A binder at this site has to satisfy two kinds of surface at once. The target, the RNA polymerase subunit sigma-70 from Weissella (possibly a single domain of it), presents a greasy groove lined with aromatic and aliphatic side chains. Around that groove lie glutamines and acidic residues, which call for hydrogen bonds or positive charge. Sigma factors guide bacterial RNA polymerase to promoters. The binder is a nanobody, and its three CDR loops share the work. All structures and binding outcomes here are computed predictions; none has been measured.

Target sequence: MLSILEQEKELDVKQKQKNVKEFFEKELPIIMIRAHTSYIDLESPLIDDMPKVKHNDNTTDTKLTVYMQSKIWLSQILEAMQAVPERPRAFLKYQYLQRLKWLEIEDITGYSSRSGLHFLNQGFISFANAFVDIYDFRAWLN

Starting nanobody sequence: QVQLQESGGGLVQAGGSLRLSCAASGSNIARLSVGWYRQAPGKQREFVAISYRRIMFYAGSVKGRFTISRDNAKNTVYLQMNSLEPEDTAVYYCNVPKFKTDYWGQGTQVTVSA

Backbone model:
Amino acid sequence: MLSILEQEKELDVKQKQKNVKEFFEKELPIIMIRAHTSYIDLESPLIDDMPKVKHNDNTTDTKLTVYMQSKIWLSQILEAMQAVPERPRAFLKYQYLQRLKWLEIEDITGYSSRSGLHFLNQGFISFANAFVDIYDFRAWLN
Amino acid sequence: QVQLQESGGGLVQAGGSLRLSCAASGSNIARLSVGWYRQAPGKQREFVAISYRRIMFYAGSVKGRFTISRDNAKNTVYLQMNSLEPEDTAVYYCNVPKFKTDYWGQGTQVTVSA
Repeated sequence: MLSILEQEKELDVKQKQKNVKEFFEKELPIIMIRAHTSYIDLESPLIDDMPKVKHNDNTTDTKLTVYMQSKIWLSQILEAMQAVPERPRAFLKYQYLQRLKWLEIEDITGYSSRSGLHFLNQGFISFANAFVDIYDFRAWLN
Repeated sequence: QVQLQESGGGLVQAGGSLRLSCAASGSNIARLSVGWYRQAPGKQREFVAISYRRIMFYAGSVKGRFTISRDNAKNTVYLQMNSLEPEDTAVYYCNVPKFKTDYWGQGTQVTVSA
């Protein structure tokens, strides 16, 4: 009984990590494109004056809404990342925001790829916990 | 899971004012984006306003007439609607947009007579 529950809990953690990884790989780039935001500008721990939108033409409300909503989601993503412990947070930023190759990350940090993977996995869980009000990555049935 | 309840709709003459309220439960809105949408009969639901922390953004058709505000202590968002026009007649919905899933209230009817 207890062993079965422990196995189910371990699978839930692995599925949550997979879901967060997929979010960073597939959804975040789309959000950044729609928000017209470069990956390197995402270092701010606080979103001041967001969204900063220039309304200089006849852009439809639908197009502006997508842009503004993407800016808001990006702000919430950054806020959740600031709740991630410093070392895992740095690896998330290197891998998924700056999109550095693993060799570059090892050069910058001095950590092996094995250690980096552990930090990334820790970062995924911490991010998921901080982001739960926006999206519940525990929905491992999706 | 967020539950949203709108109130404050009704019948008002053109030029009048109404204040809508959106009371949230099940989640603290202080860190959430909360918005208003509206849908007139036979039309698609359209954006009205959104509030996120200190930021407010409005559809062009309501800018300057409508004001969104929030009271985080009451977990409530407001839409102050001034200088109402018959074209503002619609069911107004409160919305919390979460990634992949939006939460909606049941709506409150606003009717503006000429």

In the starting model, CDR3 places the binder's F99 among the target's F23, E27, I31, W73 and Y135, while K98 reaches D133 and I134. CDR2 contributes R53, which forms a salt bridge with the target's E79, and Y52, which lies on I72 and Q76. CDR1 adds R31, L32 and S33. This design is the first reference; each trial is compared with the reference current at that point.

## Trial 1: M56E

The replacement swaps a greasy CDR2 side chain for an acidic one. M56 has no steady contact with the target. The predicted grip of the M56E variant on the target neither tightens nor loosens, so the reference stays. E56 also makes no steady contact, which probably explains why even a new charge matters little here.

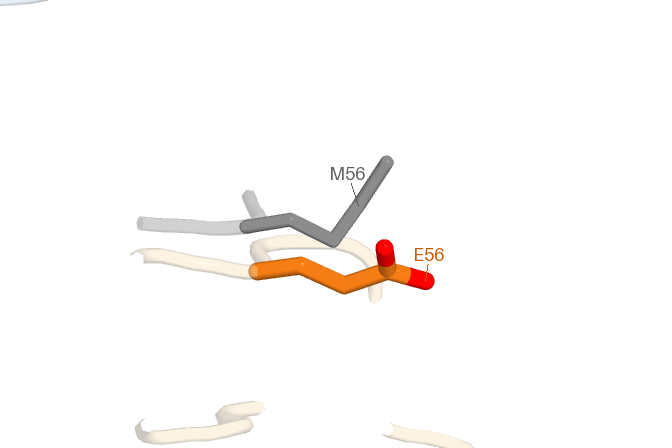
M56E in close-up, with the old side chain in gray and the new one in orange; no target residue, which would be blue, is close enough to be drawn. In every panel, a dashed line is a polar contact in that particular model; some don't hold up in repeat predictions, and the text doesn't count them.

## Trial 2: P97K

P97, in CDR3, rests against the target's Q69. The replacement exchanges this rigid, uncharged residue for a long, positively charged one. Scoring P97K suggests better binding to the target, and the variant becomes the reference. K97 still lies against Q69, so the listed contacts do not explain the gain. Lysine's polar end may simply suit this polar, partly acidic surface better than proline does.

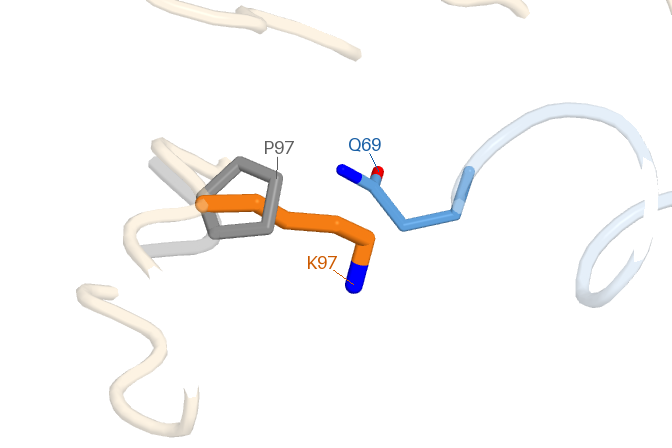
P97K in close-up beside the target's Q69.

## Trial 3: F99I

F99 sits in the groove against the target's F23, E27, I31, W73 and Y135, and its backbone hydrogen-bonds with that of I134. The replacement keeps the residue greasy but removes the aromatic ring. As a variant of the reference, F99I is predicted to be an equally effective binder of the target, and it is not carried forward. I99 keeps the backbone bond and touches F23, W73, F131, I134 and Y135, while the salt bridge from the binder's R31 to E79 disappears. The smaller aliphatic chain seems able to fill the groove adequately.

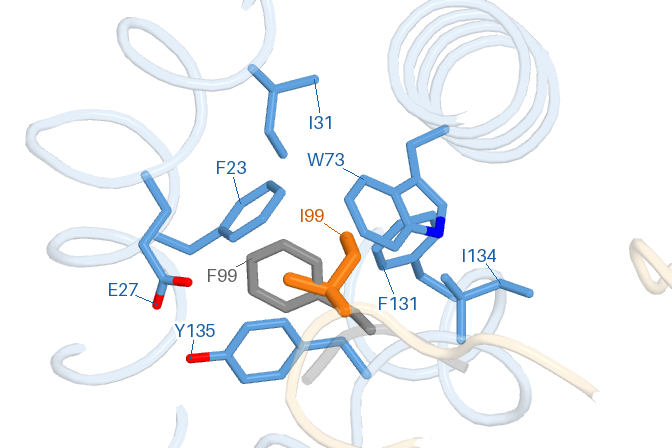
F99I in close-up among the target's F23, E27, I31, W73, F131, I134 and Y135.

## Trial 4: R31N+R53Y+K97V+F99W

In the reference, R31 bonds to Q76 through its backbone and pairs with E79, which R53 also engages. K97 lies on Q69, and F99 fills the groove. The R31N+R53Y+K97V+F99W mutant should bind the target far less avidly than the reference, which remains in place. The modelled pose shifts. W99 still finds many groove residues and Y53 hydrogen-bonds to E79, but K98 loses its contacts with D133. Three positive charges vanish next to an acidic surface, a plausible cause, though the four replacements cannot be separated.

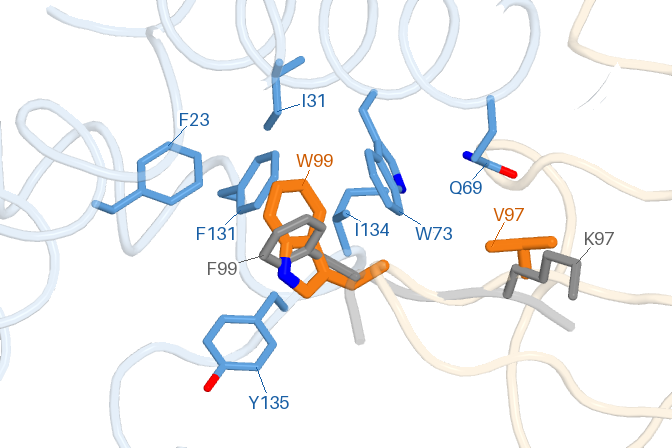
F99W and K97V in close-up with the target's F23, I31, Q69, W73, F131, I134 and Y135.

## Trial 5: L32W+Y52I+R53K+F57Y

L32 touches D133, Y52 lies across I72, S75 and Q76, R53 pairs with E79, and F57 rests on L64 and M68. Our model estimates that L32W+Y52I+R53K+F57Y greatly diminishes binding, and the reference is kept. No reliable placement emerges for the variant, so its new contacts are unknown. Exchanging Y52 for isoleucine gives up a polar, aromatic group beside Q76, which may contribute, but blame cannot be assigned.

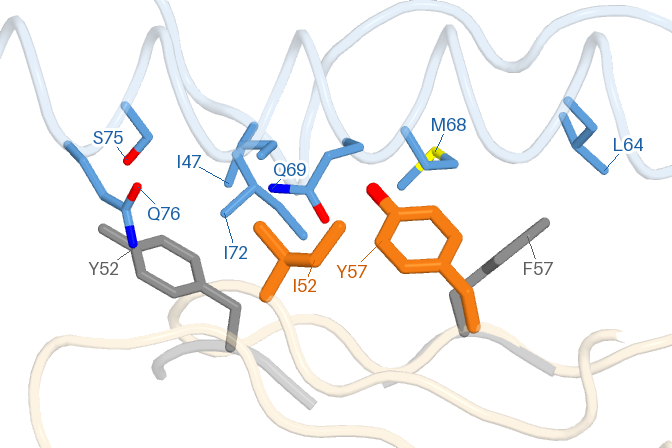
F57Y and Y52I in close-up, laid onto the earlier design's pose, near the target's I47, L64, M68, Q69, I72, S75 and Q76.

## Trial 6: R53K+F57A+Y58F+K97P

R53 pairs with E79, F57 rests on L64 and M68, Y58 has no steady contact, and K97 lies on Q69. R53K+F57A+Y58F+K97P weakens predicted binding, and the reference stands. K53 preserves the salt bridge, A57 keeps only M68, F58 just grazes L64, and P97 still meets Q69. Elsewhere, R31 changes partner from E79 to D133, and K100 loses its salt bridge with E27. The return to proline at 97 undoes a replacement that helped on its own, so it is a reasonable suspect.

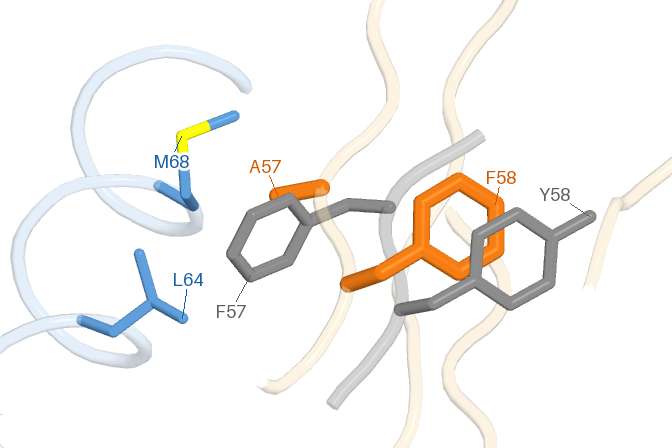
F57A and Y58F in close-up near the target's L64 and M68.

## Trial 7: L32R+I50M+Y52N+K97Q

L32 touches D133, I50 makes slight contact with Q69 and I72, Y52 covers I72, S75 and Q76, and K97 lies on Q69. The predicted grip of the L32R+I50M+Y52N+K97Q variant on the target loosens severely, leaving the reference unchanged. The model cannot place this variant with confidence. Asparagine lacks the aromatic ring that Y52 sets against I72, one possible factor among four.

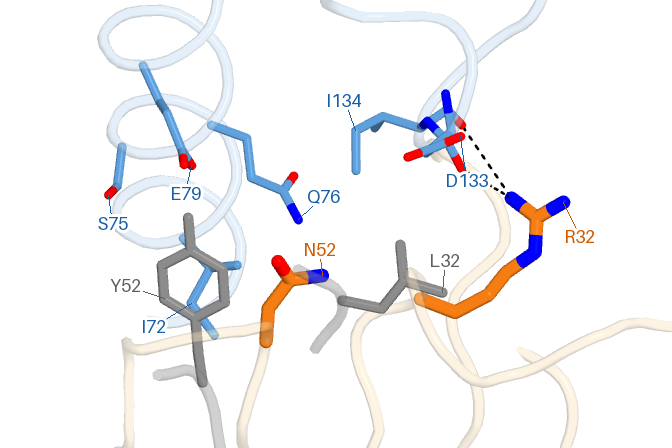
Y52N and L32R in close-up near the target's I72, S75, Q76, E79, D133 and I134.

## Trial 8: R31K+L32V+S33D+Y52D

R31 holds Q76 through its backbone and E79 through its charge. L32 touches D133, S33 sits on I72, and Y52 spans I72, S75 and Q76. Scoring R31K+L32V+S33D+Y52D suggests far poorer binding to the target, so nothing is carried forward. Again the binding pose is unresolved. The two new aspartates bring negative charge to a surface that already holds E79 and D133, and repulsion is a likely contributor.

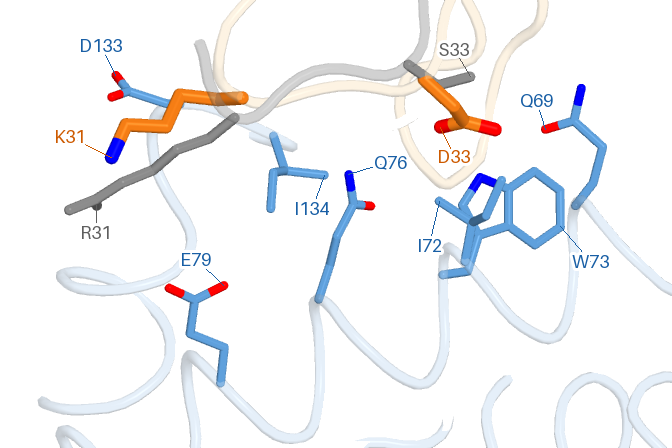
R31K and S33D in close-up near the target's Q69, I72, W73, Q76, E79, D133 and I134.

## Trial 9: R54E+M56E+Y58F+F99I

R54, M56 and Y58, all in CDR2, have no steady target contacts; F99 fills the groove as before. As a variant of the reference, R54E+M56E+Y58F+F99I is predicted to be a stronger binder of the target, and it becomes the new reference. The three CDR2 replacements still make no steady contact, while I99 again meets F23, W73, F131, I134 and Y135. R31 now pairs with D133 rather than E79, and Y52 gains a hydrogen bond to E79. Since F99I alone changes nothing, the benefit probably depends on R54E, Y58F or the combination.

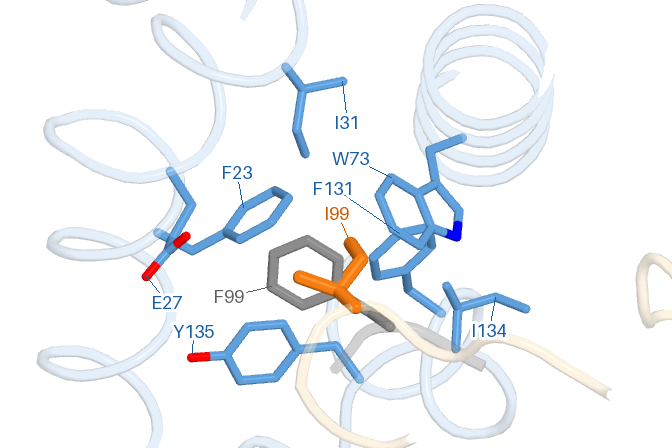
F99I in close-up among the target's F23, E27, I31, W73, F131, I134 and Y135.

## Trial 10: I50K

I50, at the start of CDR2, presses on the target's I72. The replacement puts a charged chain there. The I50K mutant should bind the target less avidly than the reference, which is retained. K50 hydrogen-bonds to Q69, but the contact with I72 is gone, as is the hydrogen bond from Y52 to E79. A charged side chain is probably a poor match for greasy I72.

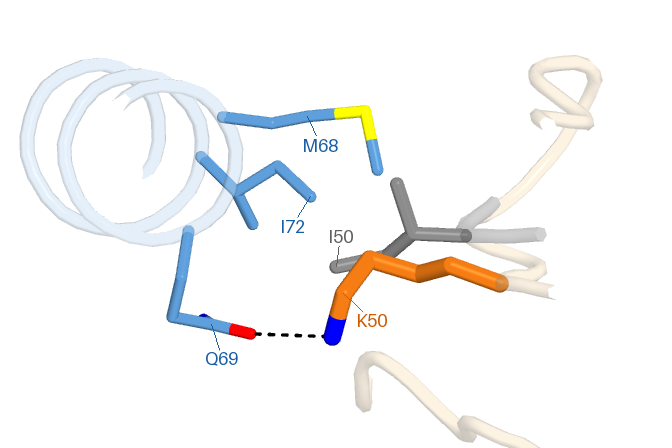
I50K in close-up near the target's M68, Q69 and I72.

## Trial 11: I55L+F57G+K97N+T101G

I55 touches I47, F57 rests on L64 and M68, and T101 has no steady contact. K97 lies on Q69 and bonds to W73 through its backbone. Our model estimates that I55L+F57G+K97N+T101G greatly diminishes binding, so the reference holds. L55 moves to M50, G57 only grazes M68, and N97 touches Q69 and W73 without the backbone bond. Losing the lysine's charge and reach may matter, but this trial does not isolate it.

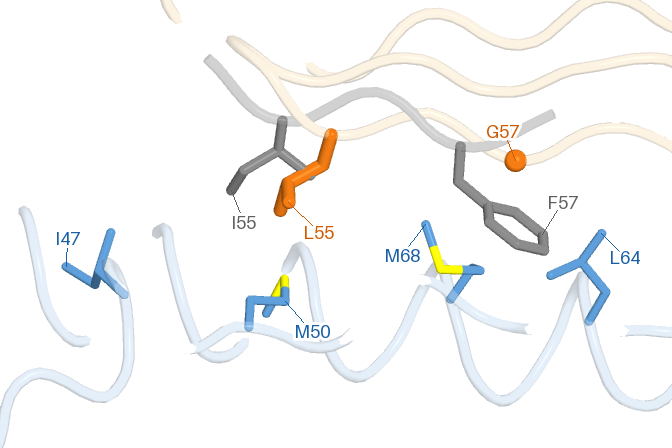
I55L and F57G in close-up near the target's I47, M50, L64 and M68.

## Trial 12: I50S

The replacement puts a small polar residue where I50 presses on I72. I50S weakens predicted binding severely, and the reference is unchanged. S50 makes no steady contact with the target. Serine is likely too short and too polar to replace the greasy contact.

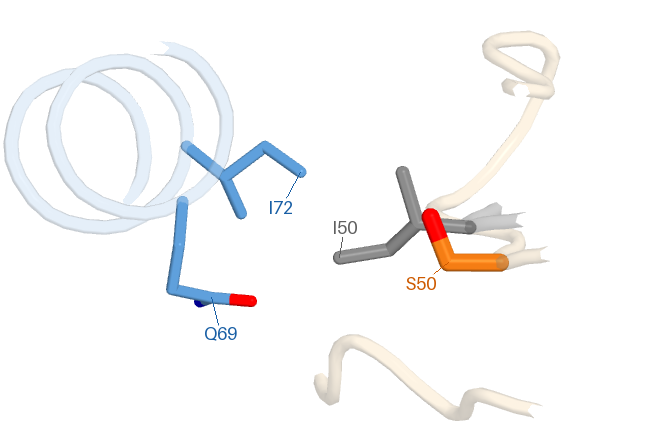
I50S in close-up near the target's Q69 and I72.

## Trial 13: D102Q

D102 lies near the end of CDR3, without steady target contact. The replacement removes its negative charge. The predicted grip of the D102Q variant on the target neither tightens nor loosens, and the reference stays. Q102 makes no steady contact either, consistent with a position outside the interface.

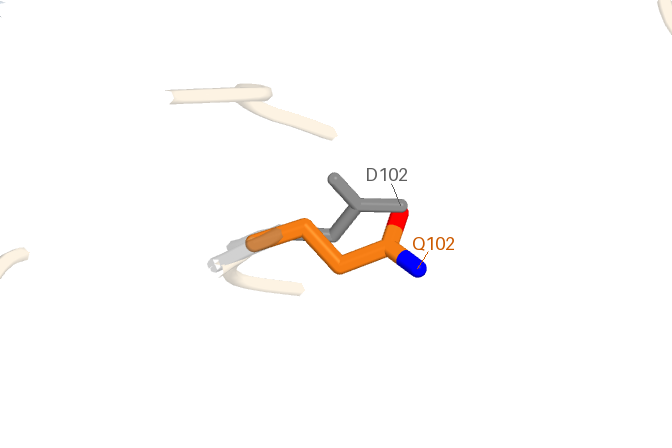
D102Q in close-up; no target residue is close enough to be drawn.

## Trial 14: R31Y+S33L+I55F+F57L

R31 bonds to Q76 through its backbone, reaches the backbone of A130 and pairs with D133. S33 hydrogen-bonds to Q69 and touches I72, I55 meets I47, and F57 rests on L64 and M68. Scoring R31Y+S33L+I55F+F57L suggests poorer binding to the target, so the reference remains. The pose shifts: Y31 lies on D133 and I134, L33 on Q69 and I72, F55 on M50 and M68, and L57 on H55 and L64. I50 leaves I72. The variant gains greasy surface but gives up the charge pairing with D133, a plausible cost.

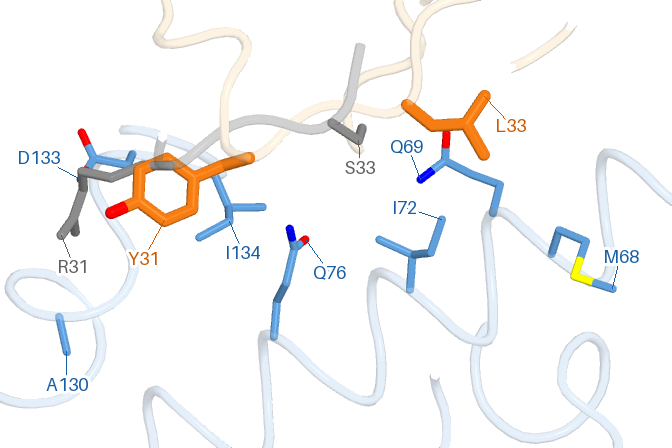
R31Y and S33L in close-up near the target's M68, Q69, I72, Q76, A130, D133 and I134.

## Trial 15: R53K+I55L+F57G+D102Q

R53 pairs with E79, I55 touches I47, F57 rests on L64 and M68, and D102 has no steady contact. As a variant of the reference, R53K+I55L+F57G+D102Q is predicted to be a stronger binder of the target, and it becomes the new reference. K53 keeps the salt bridge, L55 now meets I72, G57 only grazes M68, and I50 gains contact with M68. Removing the bulky F57 may let neighboring greasy residues settle closer, though the contributions are not separated.

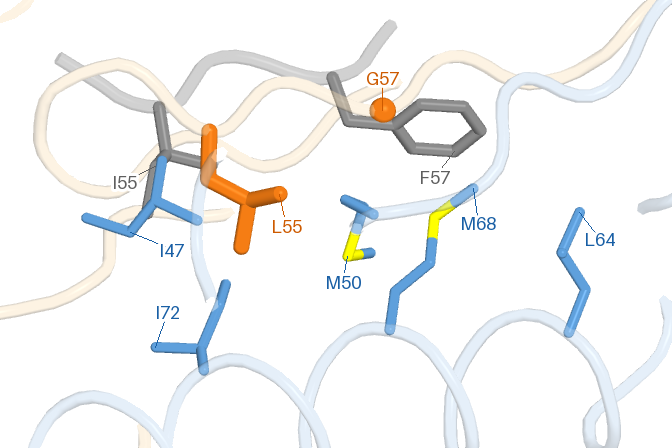
I55L and F57G in close-up near the target's I47, M50, L64, M68 and I72.

## Trial 16: R31Y+Y52D+L55T+F58P

R31 bonds to Q76 through its backbone and pairs with D133. Y52 covers I72, Q76 and E79 and hydrogen-bonds to E79, L55 touches I72, and F58 has no steady contact. The R31Y+Y52D+L55T+F58P mutant should bind the target far less avidly than the reference, which is kept. The model gives no trustworthy pose. An aspartate at 52 would sit near the acidic E79, a likely source of repulsion, but the other replacements may also contribute.

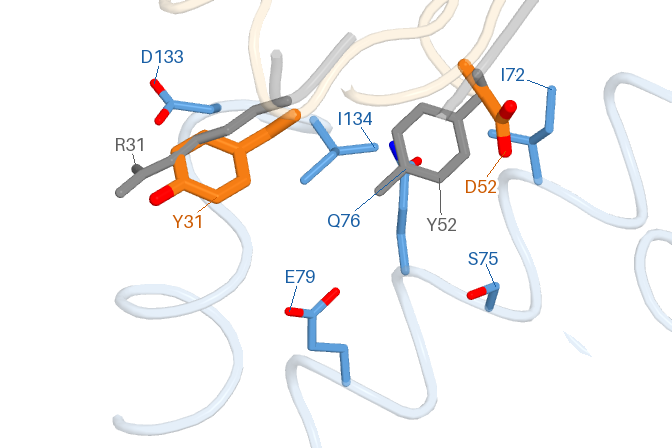
R31Y and Y52D in close-up near the target's I72, S75, Q76, E79, D133 and I134.

## The final design

The best design overall is the one from trial 15, predicted to bind far better than the starting nanobody. It carries R53K, R54E, M56E, I55L, F57G, Y58F, P97K, F99I and D102Q.

Final nanobody sequence: QVQLQESGGGLVQAGGSLRLSCAASGSNIARLSVGWYRQAPGKQREFVAISYKELEGFAGSVKGRFTISRDNAKNTVYLQMNSLEPEDTAVYYCNVKKIKTQYWGQGTQVTVSA

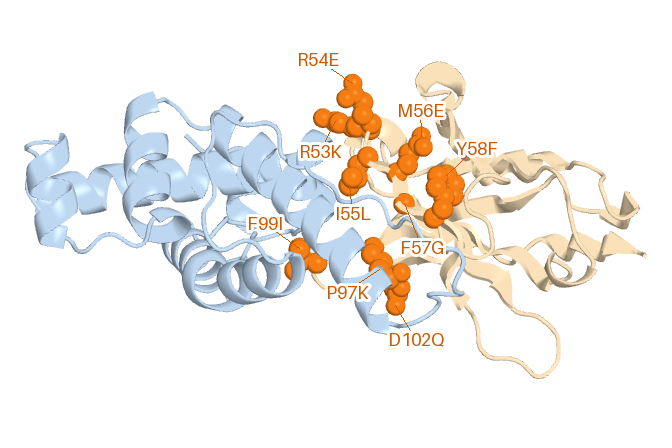
The whole final complex, with the target in pale blue, the binder in pale orange, and the side chains that differ from the start as orange spheres.

## What this target wants from a binder

The predictions favor a greasy center with polar and positively charged surroundings. The clearest evidence concerns two binder positions. Position 50 wants an aliphatic side chain against the target's I72: lysine and serine each lose there on their own. Position 97 favors lysine over proline beside Q69, and every variant that replaces this lysine, always alongside other changes, does worse.

At 99, isoleucine serves as well as phenylalanine in the groove formed by F23, W73, F131, I134 and Y135. Tryptophan appears only in a losing combination, so its own effect is unknown. Position 53 needs a positive charge for E79, and lysine keeps that salt bridge. Tyrosine at 52 and arginine at 31 are best left alone: every variant that changes either one loses, though never as a single replacement. Leucine at 55 and glycine at 57 occur in both a winning and a losing combination, so they are acceptable in the right company rather than proven gains.

Positions 56 and 102 lie outside the contacts and tolerate change. What to avoid is polar or charged residues at 50 and, more tentatively, new acidic groups at 33 or 52, near the target's own acidic residues.